# Minibinder variants against a Streptomyces 4'-phosphopantetheinyl transferase superfamily protein

The target is a 4'-phosphopantetheinyl transferase superfamily protein from Streptomyces.

Target sequence: MTEPQTVCEESGAEVHTFRVSAAAAGTREPGAREPLSPEEREKADGFVQEADRDRYVVAHLALRRLLAERLGTDPGAVPFTRADCPVCGAPHGRPSVAGDPVHFSLSHAGDLVLIAFAPVQVGVDVERHPSSRAVAQTSSALHPREQRELAAVPEGEARSAAFARCWTRKEAYLKGTGAGLGEDVGITYVGTLEGRPAEVPGWRLADLEAAPGYAAALAIRER

Starting binder sequence: MKRYITEEEQEEILEAIKEYNPHYYIFAILKLDAGKVPEVEELMEMIKKNGLDGALEIGEEIVY

Modelled complex:
């Protein structure tokens, strides 16, 4: 039996996991997308591949539903806003709920959608283990210690897993801080090895259990 | 209206992305590796129309 969603608690965050394959059919029924904003519907309609559209729609309907439950409002009325971009200052930063009554982070890859909720700034990330070619194309941008760690792991599945572990830790952290794409991934060391992520001042990082062939991580602000 | 991007054009755009934003470069490579054609094609067309500043804005939305 396939579980369509699960909930776990990690480091004070509530993490919801959805399977796109389990939820997608319901999103194609008449009226299912009405809670989405016009902008979200336009984005969904722009995907060429049905799998990408399903992933987007499943993720954003779930986010709206879960936020609406916490806020006591309709899913279509969730008051999304944009934080100021920490790089340029313009209001196109990470999505948030007006007034920050709850913090959230959304990530999806492959068949998985993760949504984290916390009373403080939070980031979550999930990613498939990449091919060896993709790792080779990208690993030189990581922190020098992470590059050395990866080079010591035999090429293949083990190195791809270590890369994905590192990548999801970094992305969760950068999403939590709000820096996103504005910060170089080589600056903060988060580590690639199994076990505890590296200590990052002001943040608690944790690996999350995910499906085989995926890595996932969470970052929660301390203080 | 859209045309397929040649392999040469793809490499040129990816190299420009890598110089402009190494973080986004990794994101783009991982998406291509996973077979996400519409996002990569959309980004490449946006870069052609608007330059890398427009692509950075779109890429920031992709990471959330």
């Amino acid at each position: 039996m396939t579980e369509p969603q699960t909930v776990c608690e990690e480091s004070g965050a509530e993490v919801h996991t959805f399977r796109v394959s389990a939820a997608a059919a319901g999103t194609r029924e008449p009226g299912a997308r009405e809670p989405l904003s016009p902008e979200e519907r336009e984005k969904a309609d722009g995907f060429v591949q049905e799998a990408d559209r399903d992933r987007y729609v499943v993720a954003h309907l779930a986010l709206r539903r879960l936020l609406a439950e916490r806020l006591g409002t309709d899913p279509g009325a969730v008051p999304f806003t944009r934080a100021d971009c920490p790089v340029c200052g313009a209001p196109h930063g990470r999505p948030s709920v007006a007034g920050d009554p709850v913090h959230f982070s959304l990530s999806h890859a492959g068949d998985l959608v993760l949504i984290a909720f916390a009373p403080v700034q939070v980031g979550v990330d999930v990613e498939r283990h990449p091919s060896s070619r993709a790792v080779a194309q990208t690993s030189s941008a990581l922190h020098p210690r992470e590059q050395r760690e990866l080079a010591a792991v035999p090429e293949g599945e083990a190195r791809s897993a270590a890369f994905a572990r590192c990548w999801t830790r970094k992305e969760a952290y950068l999403k939590g801080t709000g820096a996103g794409l504005g910060e170089d991934v080589g600056i903060t060391y988060v580590g690639t090895l199994e076990g505890r992520p590296a200590e990052v001042p002001g943040w608690r990082l944790a690996d999350l259990e995910a499906a085989p062939g995926y890595a996932a991580a969470l970052a929660i602000r301390e203080r | 209206m859209k045309r397929y991007i040649t392999e040469e054009e793809q490499e040129e755009i990816l190299e420009a992305i890598k110089e402009y934003n190494p973080h986004y470069y990794i994101f783009a490579i991982l998406k291509l590796d996973a077979g996400k054609v519409p996002e990569v094609e959309e980004l490449m067309e946006m870069i052609k129309k608007n330059g890398l500043d427009g692509a950075l804005e779109i890429g920031e939305e992709i990471v959330y």

All structures and effects on binding described here are computed rather than measured.

## Step 1: Gly59Ala+Tyr64Ile

In the starting binder, the first reference, Gly59 grazes target Leu181 and Tyr64 rests against target Pro95. With Gly59Ala+Tyr64Ile, binding is expected to stay about level, and the reference stands. The binder shifts and neither new residue holds a contact, suggesting that the original contacts contribute little.

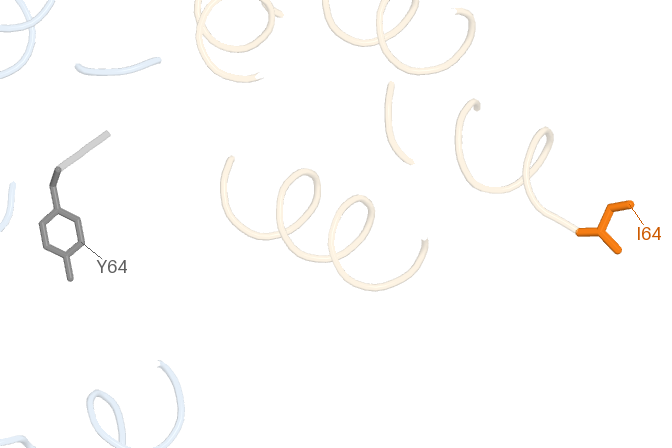
Tyr64Ile, with the old binder overlaid on the new pose (old side chain gray, new orange; target residues, blue in other close-ups, are too distant to appear). The close-ups each come from a single predicted structure, whose polar contacts are dashed; the discussion ignores those that don't recur across predictions.

## Step 2: Gly35Leu+Lys36Thr+Glu39Met

Binder Lys36 lies near the like-charged target Arg55, while binder Gly35 and Glu39 skim target Gln49 and Phe47, respectively. Under this variant, interaction is predicted to be disfavored relative to the reference. Thr36 only brushes target Val48, and the other new residues lack steady contacts. In the shifted pose, binder Lys31 gains a salt bridge to target Glu127, but binder Asp33 loses its hold on target Ala134 and the Ser131 backbone, which may explain the decline.

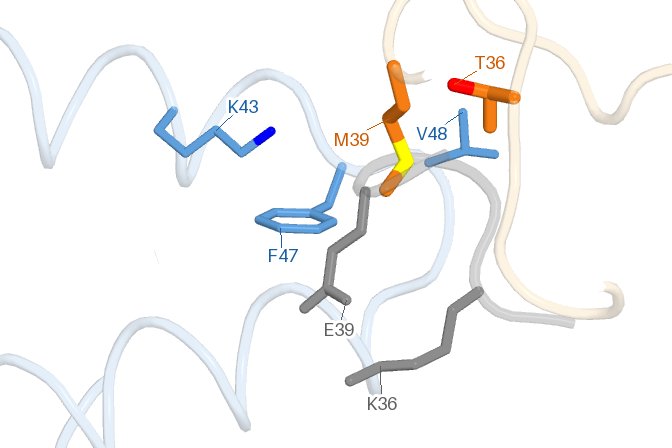
Lys36Thr+Glu39Met near target Lys43, Phe47 and Val48, with the old binder overlaid on the new pose.

## Step 3: Glu61Gln

Glu61, in binder helix 4, makes marginal contact with target Arg82. Compared with the reference, Glu61Gln produces roughly equivalent predicted binding and is not retained. The neutral amide settles against Arg82 without evident benefit.

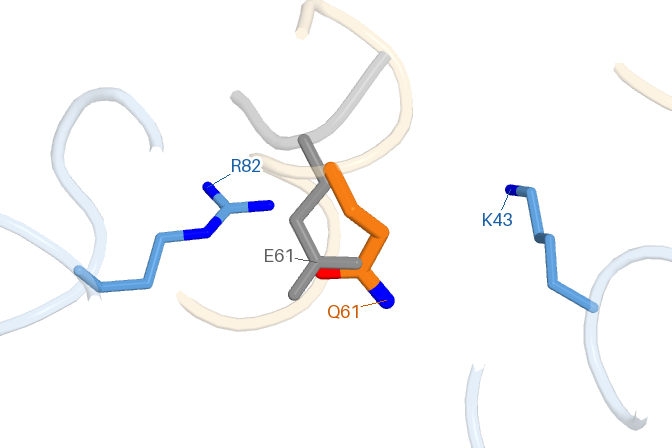
Glu61Gln beside target Lys43 and Arg82.

## Step 4: Pro38Met

Pro38, in binder helix 3, lies against target Val48. For Pro38Met, modelled binding is steady, leaving the reference unchanged. Methionine finds no lasting partner, so the proline contact appears dispensable.

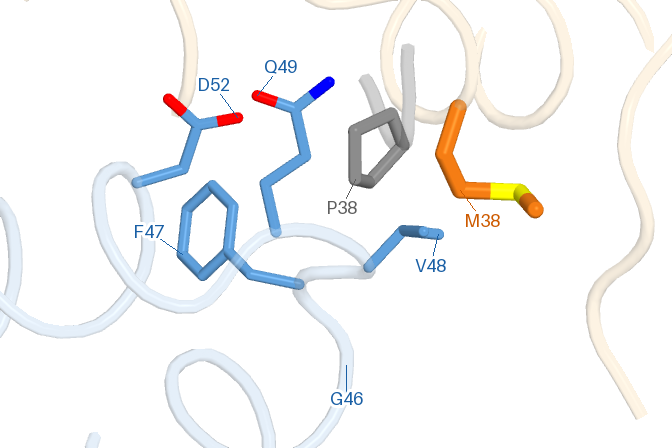
Pro38Met near target Phe47, Val48, Gln49 and Asp52.

## Step 5: Tyr24Leu+Pro38Asp

Tyr24, in binder helix 2, contacts target Leu181, and binder Pro38 contacts target Val48. Tyr24Leu+Pro38Asp greatly improves predicted binding and becomes the reference.

Leu24 keeps the Leu181 contact. Asp38 nestles against target Phe47 and Val48 and hydrogen-bonds to the backbone of Val48 and Gln49, despite the nearby negative charge of target Asp52. Binder Val63 also reaches target Lys175. A short carboxylate can accept hydrogen bonds from a loop backbone, as proline's ring cannot, although neither mutation can be credited alone.

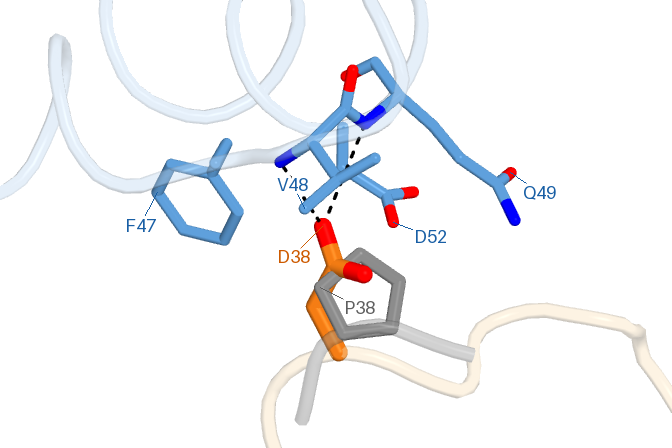
Pro38Asp with target Phe47, Val48, Gln49 and Asp52.

## Step 6: Asp33Leu+Gly59Met+Glu60Val

Binder Asp33 hydrogen-bonds to target Ser131 and touches Ala134. Binder Gly59 grazes target Leu181, while binder Glu60 contacts target His92 and Leu181, hydrogen-bonding to the latter's backbone. The computed effect on binding is strongly detrimental relative to the reference. Leu33 meets target Arg133 and Ala134, Val60 retains only His92, and Met59 has no steady partner. The pose shifts, separating binder Leu56 from target Leu181 and binder Val63 from target Lys175. Nonpolar side chains cannot replace the hydrogen bonds, which probably contributes.

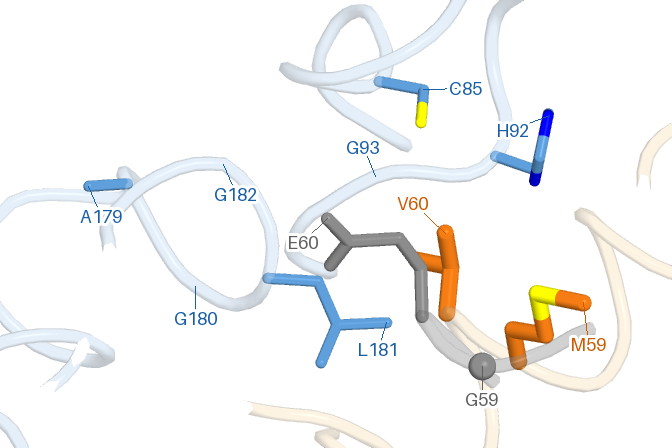
Gly59Met+Glu60Val near target His92, Gly180 and Leu181.

## Step 7: Lys18Leu+Leu30Arg+Asp38Thr

Binder Lys18 skims target Gln137, binder Leu30 sits against target Pro130, Phe163 and Trp167, and binder Asp38 grips the target's Val48 loop. Once these mutations are made, binding is expected to fall far below the reference. No reliable pose emerges, so new contacts cannot be assigned. Placing charged arginine against a nonpolar patch is one plausible cause.

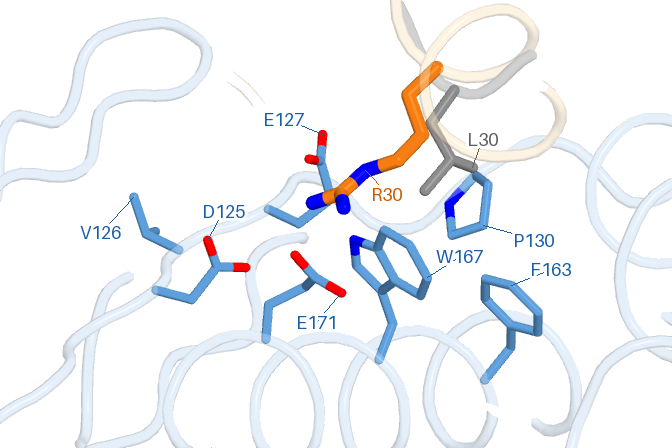
Leu30Arg, overlaid on the reference pose, near target Pro130, Phe163 and Trp167.

## Step 8: His23Phe+Ile29Pro+Glu60Asn

Binder His23 lies among target Trp167, Glu171, Leu181 and Val185, hydrogen-bonding to Glu171 and the backbone of Gly180 and Glu183. Binder Ile29 covers target Ala134, Gln137 and Thr138, and binder Glu60 contacts target His92 and Leu181. Under this variant, interaction is predicted to be strongly disfavored, and the reference stands. The binder cannot be placed with confidence. Phenylalanine lacks histidine's hydrogen-bonding nitrogens and proline may distort helix 2, so either could be responsible.

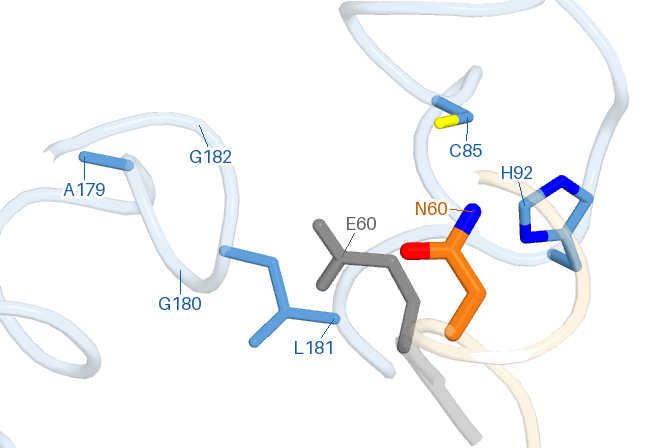
Glu60Asn, overlaid on the reference pose, near target His92 and Leu181.

## Step 9: Pro22Asp+Ile26Lys

In binder helix 2, Pro22 brushes target Ala141, and Ile26 leans on target Thr138 and Trp167. Compared with the reference, Pro22Asp+Ile26Lys produces much looser predicted binding. Asp22 remains peripheral, Lys26 touches Thr138 and Ala141 but leaves Trp167, and binder Leu30 gains contact with Thr138. A charge at this largely nonpolar site is probably costly, though its effect is not isolated.

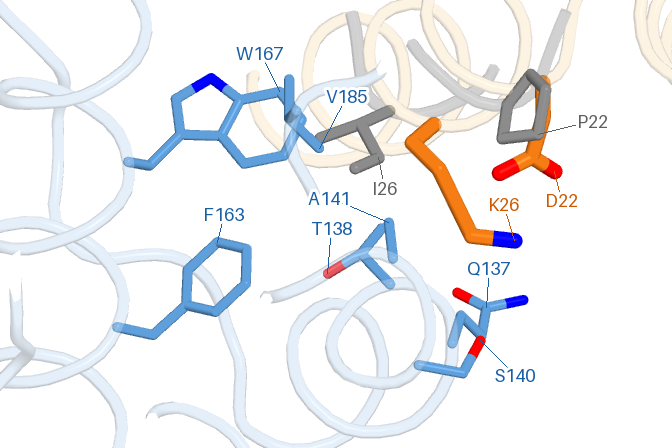
Pro22Asp+Ile26Lys near target Thr138, Ala141 and Trp167.

## Step 10: Lys2Leu+Ile26Val+Phe27Val

Binder Lys2 has no stable target contact. In binder helix 2, Ile26 meets target Thr138 and Trp167, and Phe27 meets target Trp167, Glu171 and Leu181. For this combination, modelled binding is higher, and it becomes the reference. Leu2 stays off the interface, Val26 keeps both partners, and Val27 keeps only Trp167. Binder Tyr64 gains a hydrogen bond to the target Gly178 backbone. Smaller side chains may let the helix seat better, but the contacts alone do not explain the gain.

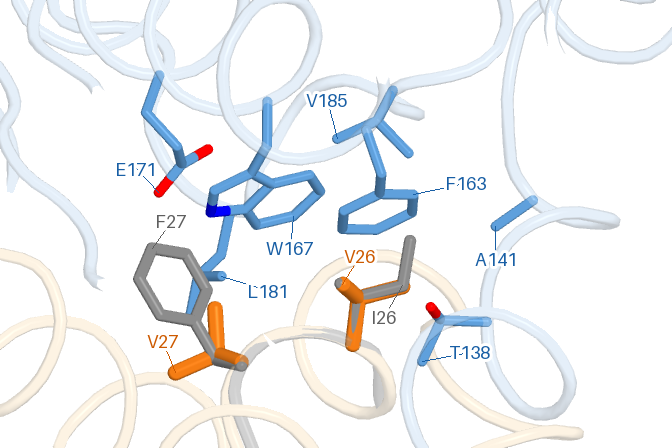
Ile26Val+Phe27Val with target Thr138, Trp167, Glu171 and Leu181.

## Step 11: Asp38Phe

Binder Asp38 touches target Phe47 and Val48 and hydrogen-bonds to the Val48 and Gln49 backbone. Asp38Phe weakens predicted binding relative to the reference. Phenylalanine holds no contact, and the binder shifts. Binder Lys36 trades target Arg55 and His108 for a salt bridge with target Asp52, and binder Glu39 reaches target Val48. These gains apparently fail to replace a small polar residue fitted against the loop.

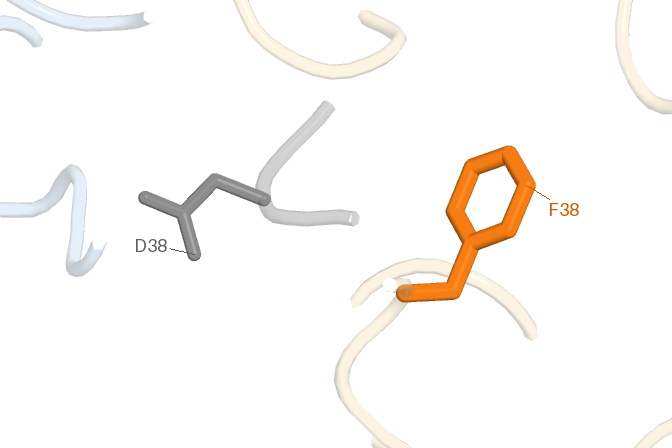
Asp38Phe, with the old binder overlaid on the new pose and no target residue near enough to draw.

## Step 12: Leu24Trp+Leu30Val

Binder Leu24 touches target Leu181, and binder Leu30 touches target Pro130, Phe163 and Trp167. The predicted effect on binding is strongly detrimental, so the reference remains. Trp24 adds a hydrogen bond to the Leu181 backbone, and Val30 exchanges Pro130 for target Thr138. The shifted pose brings some new packing, but binder His23 loses target Trp167 and its hydrogen bond to Glu171, and binder Asn21 loses its bond to the Leu181 backbone. The altered side-chain sizes probably unseat helix 2.

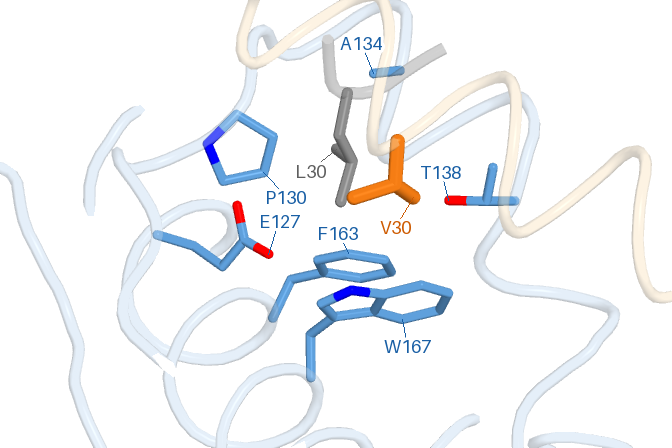
Leu30Val among target Pro130, Thr138, Phe163 and Trp167.

## Step 13: Asp38Asn+Glu61Arg

Binder Asp38 hydrogen-bonds to the target's Val48 loop close to target Asp52, and binder Glu61 grazes target Arg82. With Asp38Asn+Glu61Arg, binding is expected to stay level with the reference, which is kept. Arg61 remains marginal. Asn38 still touches target Phe47 and Val48, but both the hydrogen bonds and the repulsion from Asp52 disappear, changes that may offset each other.

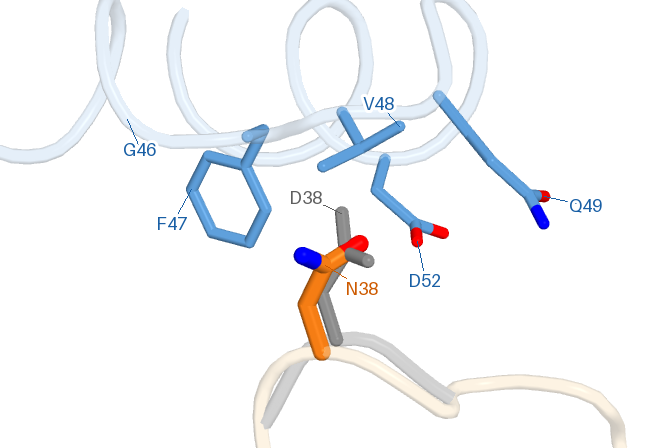
Asp38Asn beside target Phe47, Val48, Gln49 and Asp52.

## Step 14: Ala34Tyr+Glu60Asn

Binder Ala34 just reaches target Arg128, while binder Glu60 touches target Leu181 and hydrogen-bonds to its backbone. Under this variant, interaction is predicted to be essentially unaffected, and neither mutation is retained. Tyr34 lies against target Gly110 and Arg128 without apparent advantage. Asn60 preserves both Leu181 interactions, suggesting that a negative charge is unnecessary there.

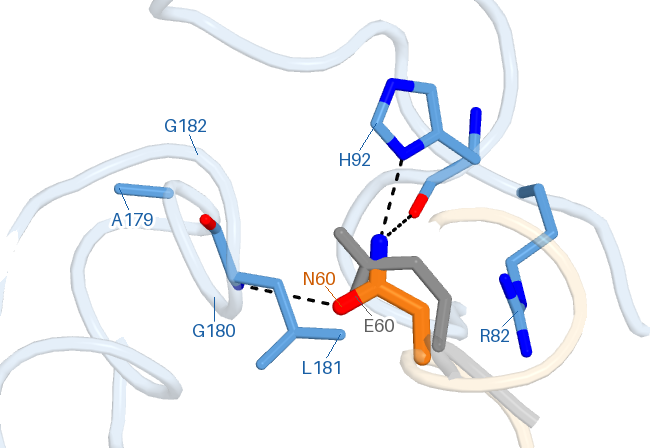
Glu60Asn near target His92, Gly180 and Leu181.

## Step 15: Leu24Trp+Asp38Ile

Binder Leu24 contacts target Leu181, and binder Asp38 engages target Phe47, Val48 and Gln49. Compared with the reference, Leu24Trp+Asp38Ile produces much looser modelled binding. Trp24 still meets Leu181, but Ile38 keeps only Val48, without hydrogen bonds. Binder Lys36 loses its packing with target Arg55 and its bond to target His108, and binder Val63 leaves target Lys175. Lost polarity at position 38 and added bulk at 24 may both contribute.

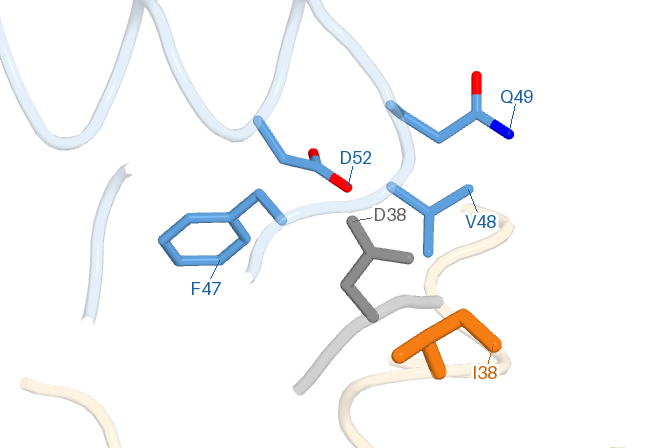
Asp38Ile with target Phe47, Val48, Gln49 and Asp52.

## Step 16: Lys36Glu

Lys36, in a binder loop, lies against the positively charged target Arg55 and hydrogen-bonds to the target His108 backbone. For Lys36Glu, predicted binding is higher than for the reference, and the mutation is kept. Glu36 forms a salt bridge with Arg55 and a hydrogen bond to the target Gly110 backbone. The backbones of binder Gly35 and Asp38 gain bonds to target Gln49 and Asp52, respectively, while binder Glu60 loses its bond to target Leu181. Turning repulsion into attraction is the likely reason for the gain.

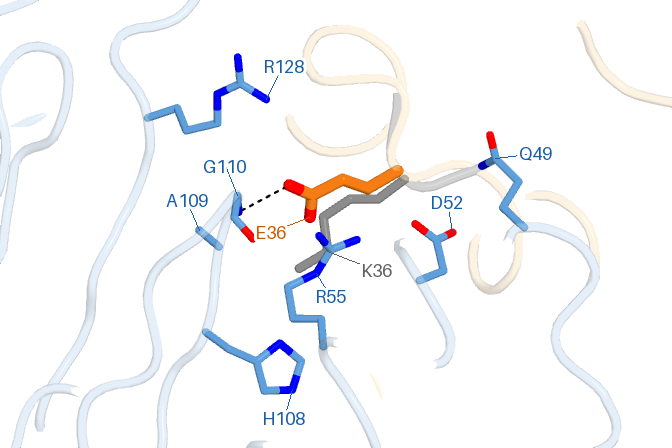
Lys36Glu near target Arg55, His108 and Gly110.

## Final design and interface preferences

The best design, from step 16, carries Lys2Leu+Tyr24Leu+Ile26Val+Phe27Val+Lys36Glu+Pro38Asp. It is predicted to bind far better than the start, with a confidently modelled interface.

Final binder sequence: MLRYITEEEQEEILEAIKEYNPHLYVVAILKLDAGEVDEVEELMEMIKKNGLDGALEIGEEIVY

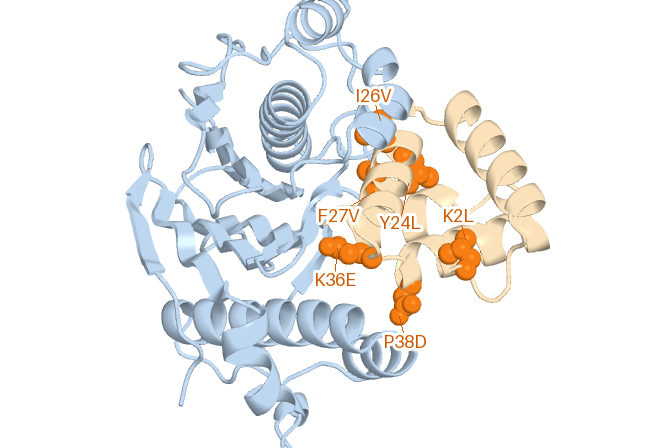
The final complex, with the target pale blue, the binder pale orange and side chains that differ from the start as orange spheres.

The predictions favor a binder whose helix 2 presents compact aliphatic side chains: Leu24 toward target Leu181, and Val26, Val27, Ile29 and Leu30 toward the surface around target Thr138, Phe163 and Trp167. Flanking these, binder His23 and Asp33 hydrogen-bond to target Glu171 and Ser131, respectively. These preferences are inferred from combined mutations.

Clearer evidence supports an acidic residue at binder position 36, facing target Arg55, and a small polar residue, Asp or apparently Asn, at position 38 against the target's Val48 loop. Binder Leu56, Val63 and a polar residue at 60 surround target Leu181, while position 61 tolerates substitution.

The predictions disfavor lysine opposite target Arg55 and bulky hydrophobic residues at binder position 38. With less certainty, they also argue against positive charges at binder positions 26 and 30, tryptophan at 24, proline in the middle of helix 2, and nonpolar replacements for His23, Asp33 or Glu60.